Shaping a nanobody against an Oceanithermus AIG2-like protein

The starting design is a 121-residue nanobody that rests all three binding loops (CDRs) and part of its framework on the target, a gamma-glutamylcyclotransferase AIG2-like domain-containing protein from Oceanithermus.

Target sequence: MEVAGVFAYGSLLPGERYHAVARRAGLLRRTPARLEGHRLYALPAGYPAAVPGAGAVEGELFEFRDLEAALRVLDRFEAADGLYRRVVVRVKTPAGVRRAWAYLAEAAAVARRGGVPWPSGRWRGRRA

Starting nanobody: QVQLVESGGGMVQPGGSLRLSCAASGFTFSKYDMSWVRRAPGKGPEWVSTIIVLFNVASYAESVEGRFTISRDNAKNTLYLQMNSLKPEDTALYYCAKDRRPGGPSDIDYWGQGTQVTVSS

Modelled complex:
Amino acid sequence: MEVAGVFAYGSLLPGERYHAVARRAGLLRRTPARLEGHRLYALPAGYPAAVPGAGAVEGELFEFRDLEAALRVLDRFEAADGLYRRVVVRVKTPAGVRRAWAYLAEAAAVARRGGVPWPSGRWRGRRA
Amino acid sequence: QVQLVESGGGMVQPGGSLRLSCAASGFTFSKYDMSWVRRAPGKGPEWVSTIIVLFNVASYAESVEGRFTISRDNAKNTLYLQMNSLKPEDTALYYCAKDRRPGGPSDIDYWGQGTQVTVSS
């Protein structure tokens, strides 16, 4: 199964502060998606990190005009923080399971940043 | 000391336009992503728009997309928000906001005092 795109679960989502970076990367299609076997954390810096563990993270599968070119754009954006590693995951969509890249963190790194559990697993639609 | 001073607010009828300005000082303006945030009566802060240094692109809240345009002039250390097709629900105190870190993902670090926008018949 080919890697279909990128699973977005935080600031890259529509209506979030950095969605324009995904558009600049050539975003073509968005599909609701769920990443099981992962847990979401809220960072004091105001954005989330997903970590392997019991739970699920809600987000979207982003498909791009040119996935390789899109990854170069997104890697530059995510590199500014240094928290995330890009890994291949399996996400559930209405059309079935798809393989996708995701920018994930390690539990230790999230702990060092003061991350707190975000039990809903859903970043989009929250507000203080 | 970081200072953000908003201006350009006022009273306008539905369908009208306003252009907000934010004069920035006390930091290297061109290095930071900048945002507009608003606070309607009885509500908490609502993010409106962010202009992003990386790739020089902008994101908008769904409620304002297509009607508002964020821009900046780095030579004048000024952030702008052009607001068109204003609706009564756009009534709020509008704040200019600076991100905590230059470049990349960050939280809002600092807010100005705000400029009032009132949209009513």
């Amino acid at each position: 199964m080919e890697v279909a795109g990128v699973f977005a679960y935080g600031s890259l989502l529509p209506g979030e502060r950095y969605h324009a970076v995904a558009r600049r990367a050539g975003l073509l299609r968005r599909t609701p998606a769920r990443l099981e076997g992962h847990r979401l954390y809220a960072l004091p810096a105001g954005y989330p990190a997903a970590v392997p563990g019991a739970g699920a993270v809600e987000g979207e599968l982003f498909e791009f005009r040119d996935l390789e070119a899109a990854l170069r754009v997104l890697d530059r954006f995510e590199a500014a923080d240094g928290l995330y590693r890009r890994v291949v995951v399996r996400v559930k969509t209405p059309a079935g399971v798809r393989r996708a890249w995701a920018y994930l963190a390690e539990a230790a790194a999230v702990a060092r940043r003061g991350g707190v559990p975000w039990p809903s697993g859903r970043w989009r639609g929250r507000r203080a | 000391q970081v200072q953000l001073v908003e201006s350009g607010g006022g009273m306008v009828q539905p369908g009208g336009s306003l252009r907000l300005s934010c004069a920035a000082s006390g930091f290297t303006f061109s290095k930071y992503d900048m945002s507009w945030v608003r606070r309607a009566p009885g509500k908490g802060p609502e993010w409106v728009s962010t202009i992003i240094v990386l790739f020089n692109v902008a994101s908008y809240a769904e409620s304002v997309e297509g009607r508002f345009t964020i821009s900046r002039d780095n030579a004048k250390n000024t952030l702008y928000l052009q607001m068109n097709s204003l609706k009564p629900e756009d009534t709020a105190l509008y704040y200019c906001a600076k991100d905590r870190r230059p470049g990349g993902p960050s939280d809002i670090d600092y807010w100005g005092q705000g400029t009032q926008v009132t949209v009513s018949s």

Residues are numbered sequentially along each chain, not by an antibody scheme, and belong to the binder unless marked as the target's. All structures and binding changes here are computed predictions, not measurements.

The target's loop residues R17 and Y18 are central to the site. D99 reaches both, D33 hydrogen-bonds to the tyrosine, and framework W47 lies against the arginine. In CDR2, L54, F55 and V57 cover helical target residues, including A20, R24, R76 and F77. In CDR3, P105 meets target Y47 and F77, and D107 meets target A45 and G46. Each mutant is built on the best design so far, called the template.

Is A58->W with D107->I an upgrade? No, a predicted downgrade. I107 still touches target A45 but loses the backbone hydrogen bond to it and the contact with target G46. In CDR2, the W58 backbone bonds to target R23, while framework E65 loses its salt bridge to that arginine. Either mutation could be responsible.

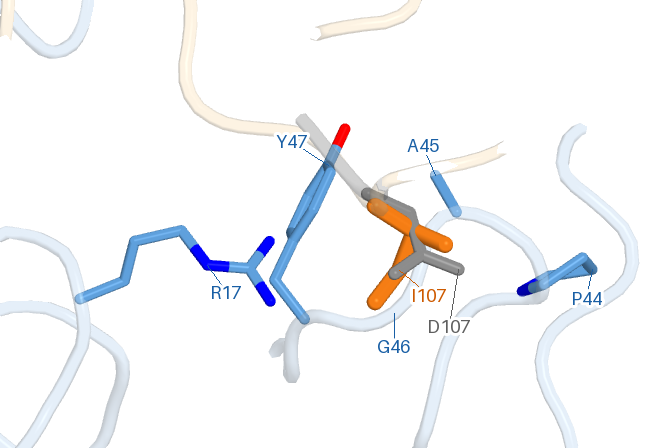
D107->I near target A45 and G46, with the old side chain gray, the new one orange and target residues blue. Here and below, any dashes link polar atoms that lie close in one sampled model; some don't hold up in repeat predictions, and the text doesn't count them.

Does G103->W with D107->L give the target a stronger partner? No, a weaker one is predicted. The large CDR3 tryptophan only grazes target R76, F77 and A80. Leucine at 107, like isoleucine, loses the backbone bond to target A45, and the E65 salt bridge goes again. A hydrophobic side chain may position this stretch of backbone poorly.

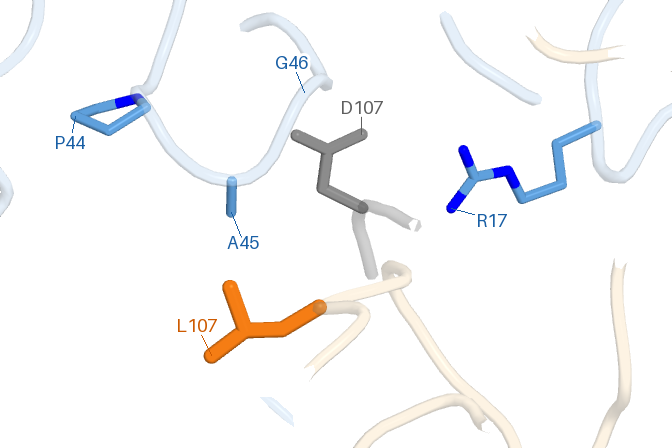
D107->L beside target P44, A45 and G46.

After V57->I, D99->S, R101->E and D107->E, does the binder attach better? Yes, it is predicted to, and this mutant becomes the template. The larger I57 reaches target V21 as well as A20 and R24. E107 keeps the backbone bond to target A45, and R100 gains a bond to the backbone of target P44. Positions 99 and 101 give up their salt bridges to target R17 and D81, but 101 also stops holding a positive charge near target R113. Fuller packing and less repulsion may outweigh the losses.

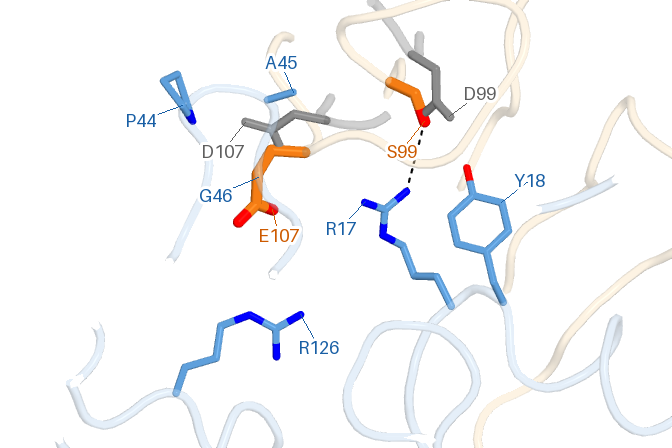
D107->E and D99->S with target R17, Y18, A45 and G46.

Is predicted binding up, down or flat after L54->Y, F55->N, I57->L and R100->F? Far down. In the template, L54, F55 and I57 form a hydrophobic patch against the target's helices, and R100 bonds to target P44. The mutant cannot be placed reliably, so its contacts are unknown, though making that patch more polar is a plausible cost.

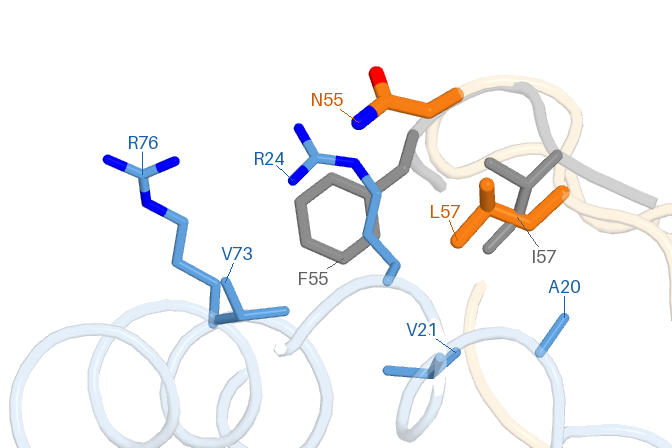
I57->L and F55->N with target A20, V21, R24, V73 and R76.

Is D33->N with T50->A an upgrade? No, a large predicted downgrade. In CDR1, N33 keeps the hydrogen bond to target Y18 but no longer packs against it, while A50 in CDR2 gains contact with target R17. Nearby CDR2 contacts shift, and R100 loses its bond. Charged aspartate may be the better partner for the tyrosine hydroxyl, but these modest changes hardly explain so large a drop.

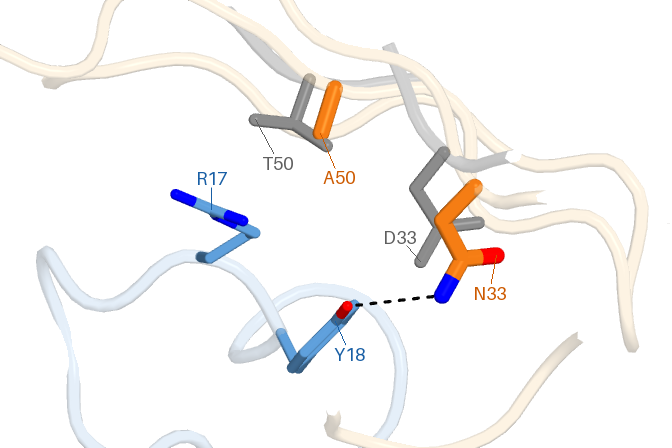
D33->N and T50->A beside target R17 and Y18.

Do D33->L, S59->Y, R100->N and G104->W give the target a stronger partner? No, a much weaker one is expected, with no dependable binding position. Leucine cannot replace the hydrogen bond from D33 to target Y18. Bulky rings may also crowd the target's loop, where small S59 bonds to the backbone of target R17 and G104 skims target Y18.

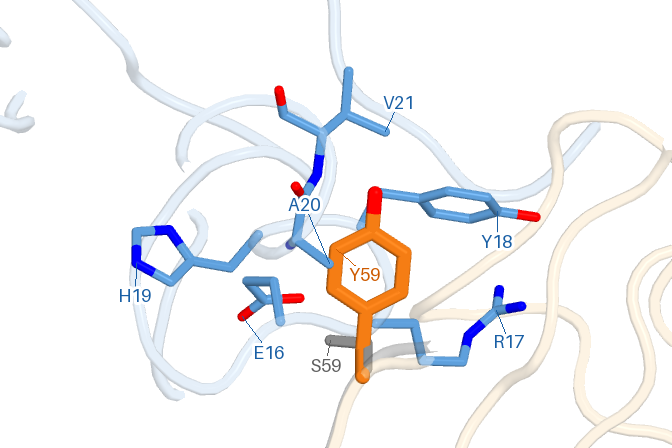
S59->Y overlaid on the template's pose, along target E16 to V21.

After I52->V and R100->S, does the binder attach better? No, it is modelled to attach far less well. V52 in CDR2 still lies against target Y18, with one carbon fewer. S100 loses the bond to target P44 and only brushes target A45. Shorter side chains may fit more loosely, although the contacts leave the size of the loss unexplained.

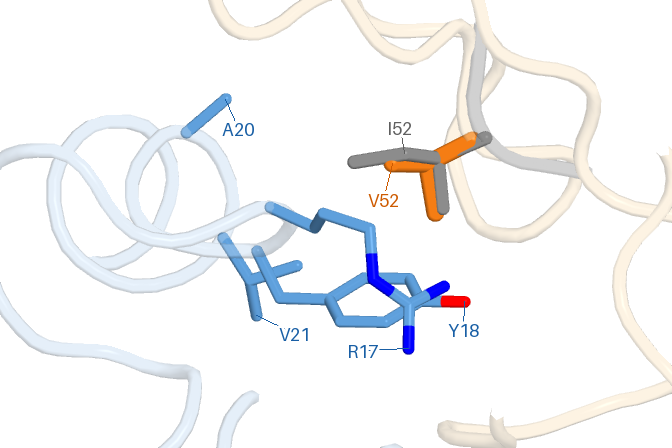
I52->V among target R17, Y18, A20 and V21.

Up, down or flat: where does predicted binding go after I52->E and L54->I? Sharply down, and the mutant's placement is uncertain. Glutamate puts a charge where I52 covers target Y18, and burying a charge is usually costly. Isoleucine branches closer to the backbone than leucine, so it may also fit target R76 and F77 differently.

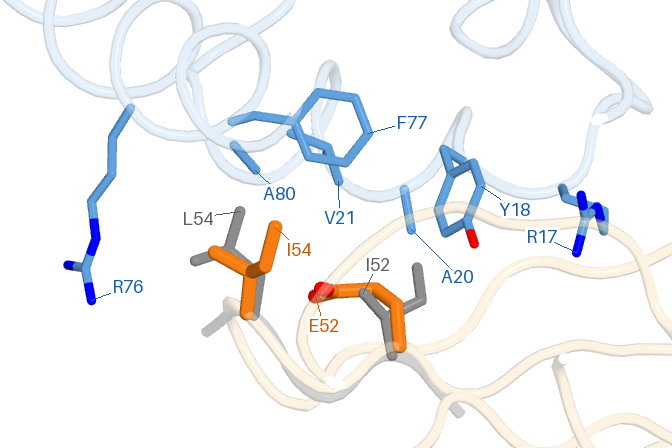
I52->E and L54->I with target Y18, V21, R76 and F77.

Is the combination of D33->R, A58->T, G103->L and P105->V an upgrade? No, a steep predicted downgrade, without a trustworthy pose. A58 and G103 hardly meet the target in the template, whereas D33 and P105 both press on target Y18, and P105 also on target F77. Reversing the charge at 33 and removing proline's rigid ring could each disturb the fit around these aromatics.

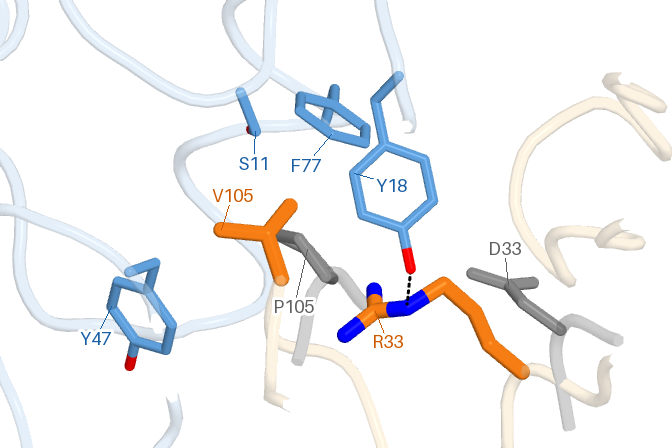
P105->V and D33->R with target S11, Y18, Y47 and F77.

Do I57->G, A58->W, S59->W and P105->E make a stronger partner? No, the prediction is a far weaker one whose position is unresolved. Glycine removes the side chain covering target A20, V21 and R24, and glutamate brings charge to proline's aromatic surroundings. The adjacent tryptophans may also be too large for this part of CDR2.

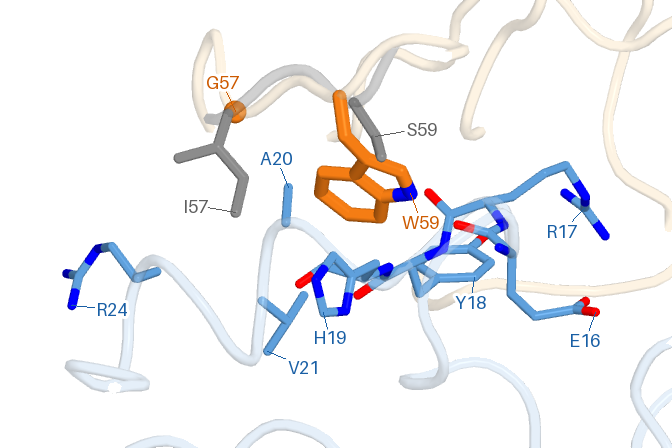
S59->W and I57->G overlaid on the template's pose, near target R17, A20, V21 and R24.

With S35->T, T50->G, A58->T and E107->Q, does the binder attach better? No, its computed attachment is much poorer. Positions 35 and 50 lose their light touch on target R17, while 58 stays marginal. Q107 rests on target A45 without the backbone bond, D33 packs less against target Y18, and R100 releases target P44. These scattered losses may add up, despite new F55 contacts with target V21 and F77.

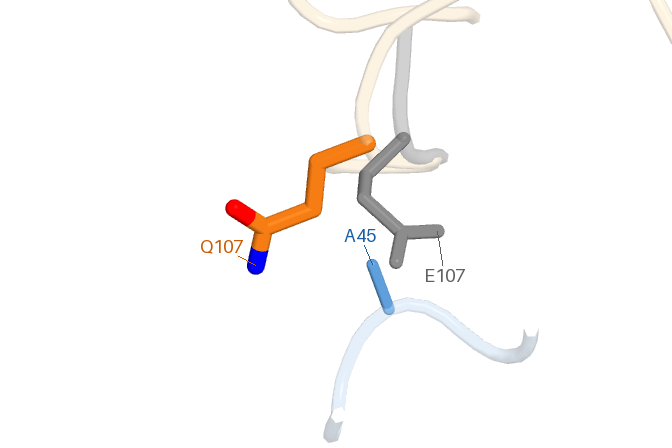
E107->Q beside target A45, with the template overlaid on the mutant's pose.

Is predicted binding up, down or flat after I52->G, L54->D, F55->P and I57->L? Far down, with no reliable structure to inspect. The mutations strip away much of the CDR2 surface that covers target Y18, R24, V73, R76 and F77, and proline may bend the loop. Aspartate at 54 could in principle pair with target R76, but it does not rescue this combination.

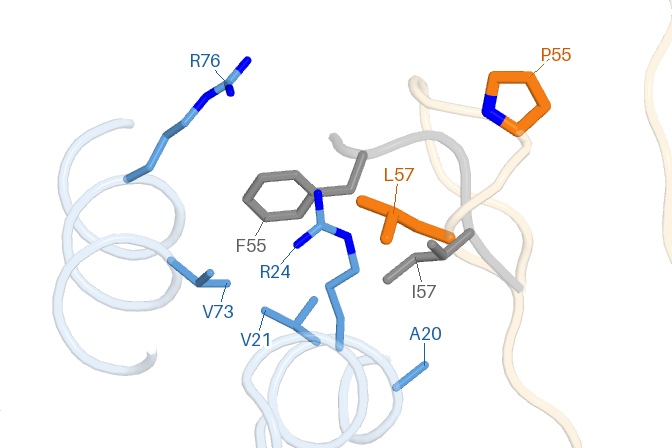
I57->L and F55->P overlaid on the template's pose, near target A20, R24, V73 and R76.

Is S99->I with E107->D an upgrade? Yes, a predicted upgrade, and both mutations enter the template. Where serine only grazes target R17, isoleucine packs against it, plausibly using the arginine's nonpolar stem. The restored D107 keeps the backbone bond and lies against both target A45 and G46. Framework V37 now meets target A128, and S59 and G104 regain bonds to target A20 and Y18, respectively. The R100 bond to target P44 disappears, so it seems dispensable.

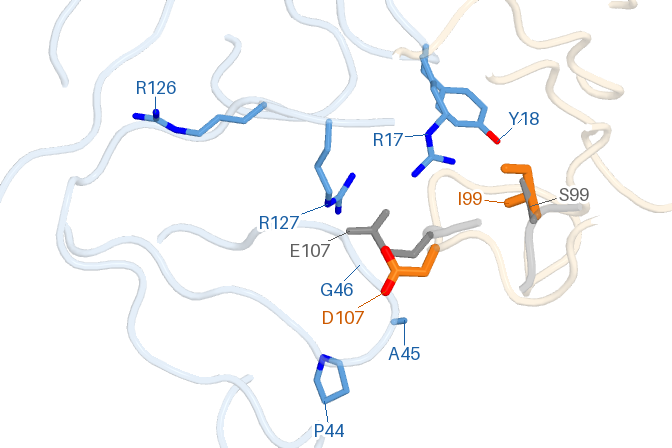
E107->D and S99->I with target R17, Y18, A45 and G46.

Do A58->T, I99->S, E101->R and S106->G give the target a stronger partner? No, a weaker one is predicted. S99 trades packing on target R17 for a hydrogen bond, and R101 touches target Y47 and bridges to target D81. G106 keeps its backbone bond to target R17 but loses contact with target A45, while T58 remains peripheral. V37, S59 and P105 also lose contacts, which the new polar links apparently do not repay.

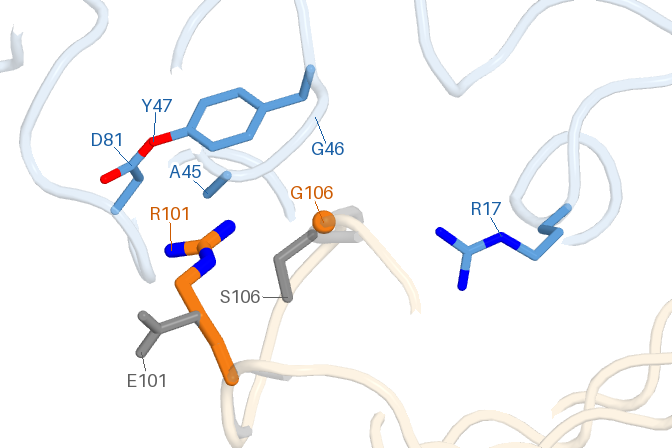
S106->G and E101->R with target R17, A45, Y47 and D81.

After S106->I and D107->Q, does the binder attach better? No, it is expected to attach far less well, and its pose is uncertain. In the template, these residues hold target R17 and A45 through backbone hydrogen bonds. Such bonds depend on loop shape, which larger side chains may distort.

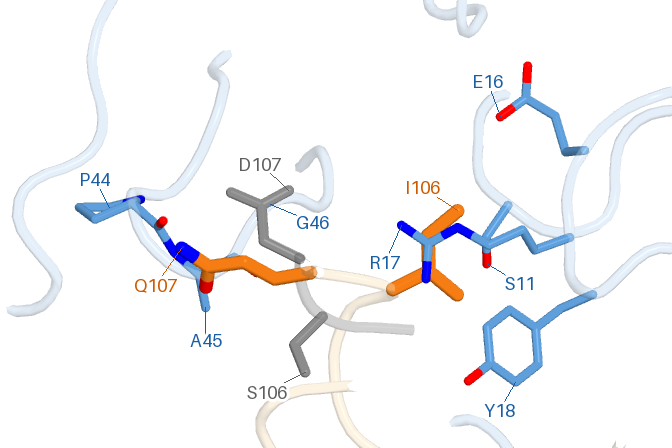
D107->Q and S106->I overlaid on the template's pose, near target R17, A45 and G46.

Up, down or flat: where does predicted binding go after I99->D and E101->R? Far down. Restoring these starting residues recovers the salt bridges to target R17 and D81, with hydrogen bonds to target Y18 and A80. Yet V37 leaves target A128, and S59 and G104 lose their bonds to target A20 and Y18. The salt bridges may not cover the cost of pulling charges out of water and shifting the fit.

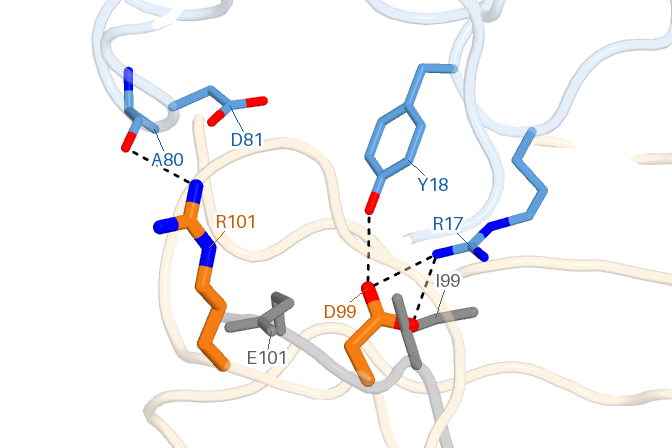
I99->D and E101->R with target R17, Y18, A80 and D81.

The best design overall is the template produced by S99->I and E107->D. It differs from the start by V57->I, D99->I and R101->E, has a confidently modelled interface, and is predicted to bind far better.

Final nanobody: QVQLVESGGGMVQPGGSLRLSCAASGFTFSKYDMSWVRRAPGKGPEWVSTIIVLFNIASYAESVEGRFTISRDNAKNTLYLQMNSLKPEDTALYYCAKIREPGGPSDIDYWGQGTQVTVSS

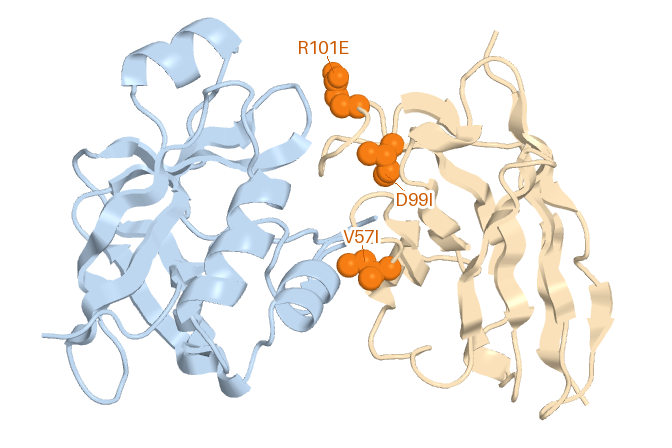
The whole final complex, with the target pale blue, the binder pale orange and side chains that differ from the start as orange spheres.

The predictions favor a binder that packs closely around target R17 and Y18, using aspartate at 33, tryptophan at 47, isoleucine at 52 and 99, and proline at 105. Against the target's helices, they favor hydrophobic L54, F55 and I57. Compact S59, G104 and S106 support hydrogen bonds involving the backbone. At 107, aspartate or glutamate preserves the backbone bond to target A45, and at 101 glutamate is favored even without a steady contact.

The predictions argue against charging or shrinking the hydrophobic CDR2 patch, crowding the small residues, replacing D33 or P105, and choosing D99 with R101 just for their salt bridges. Because every mutant carries several mutations, each preference is an inference from combinations.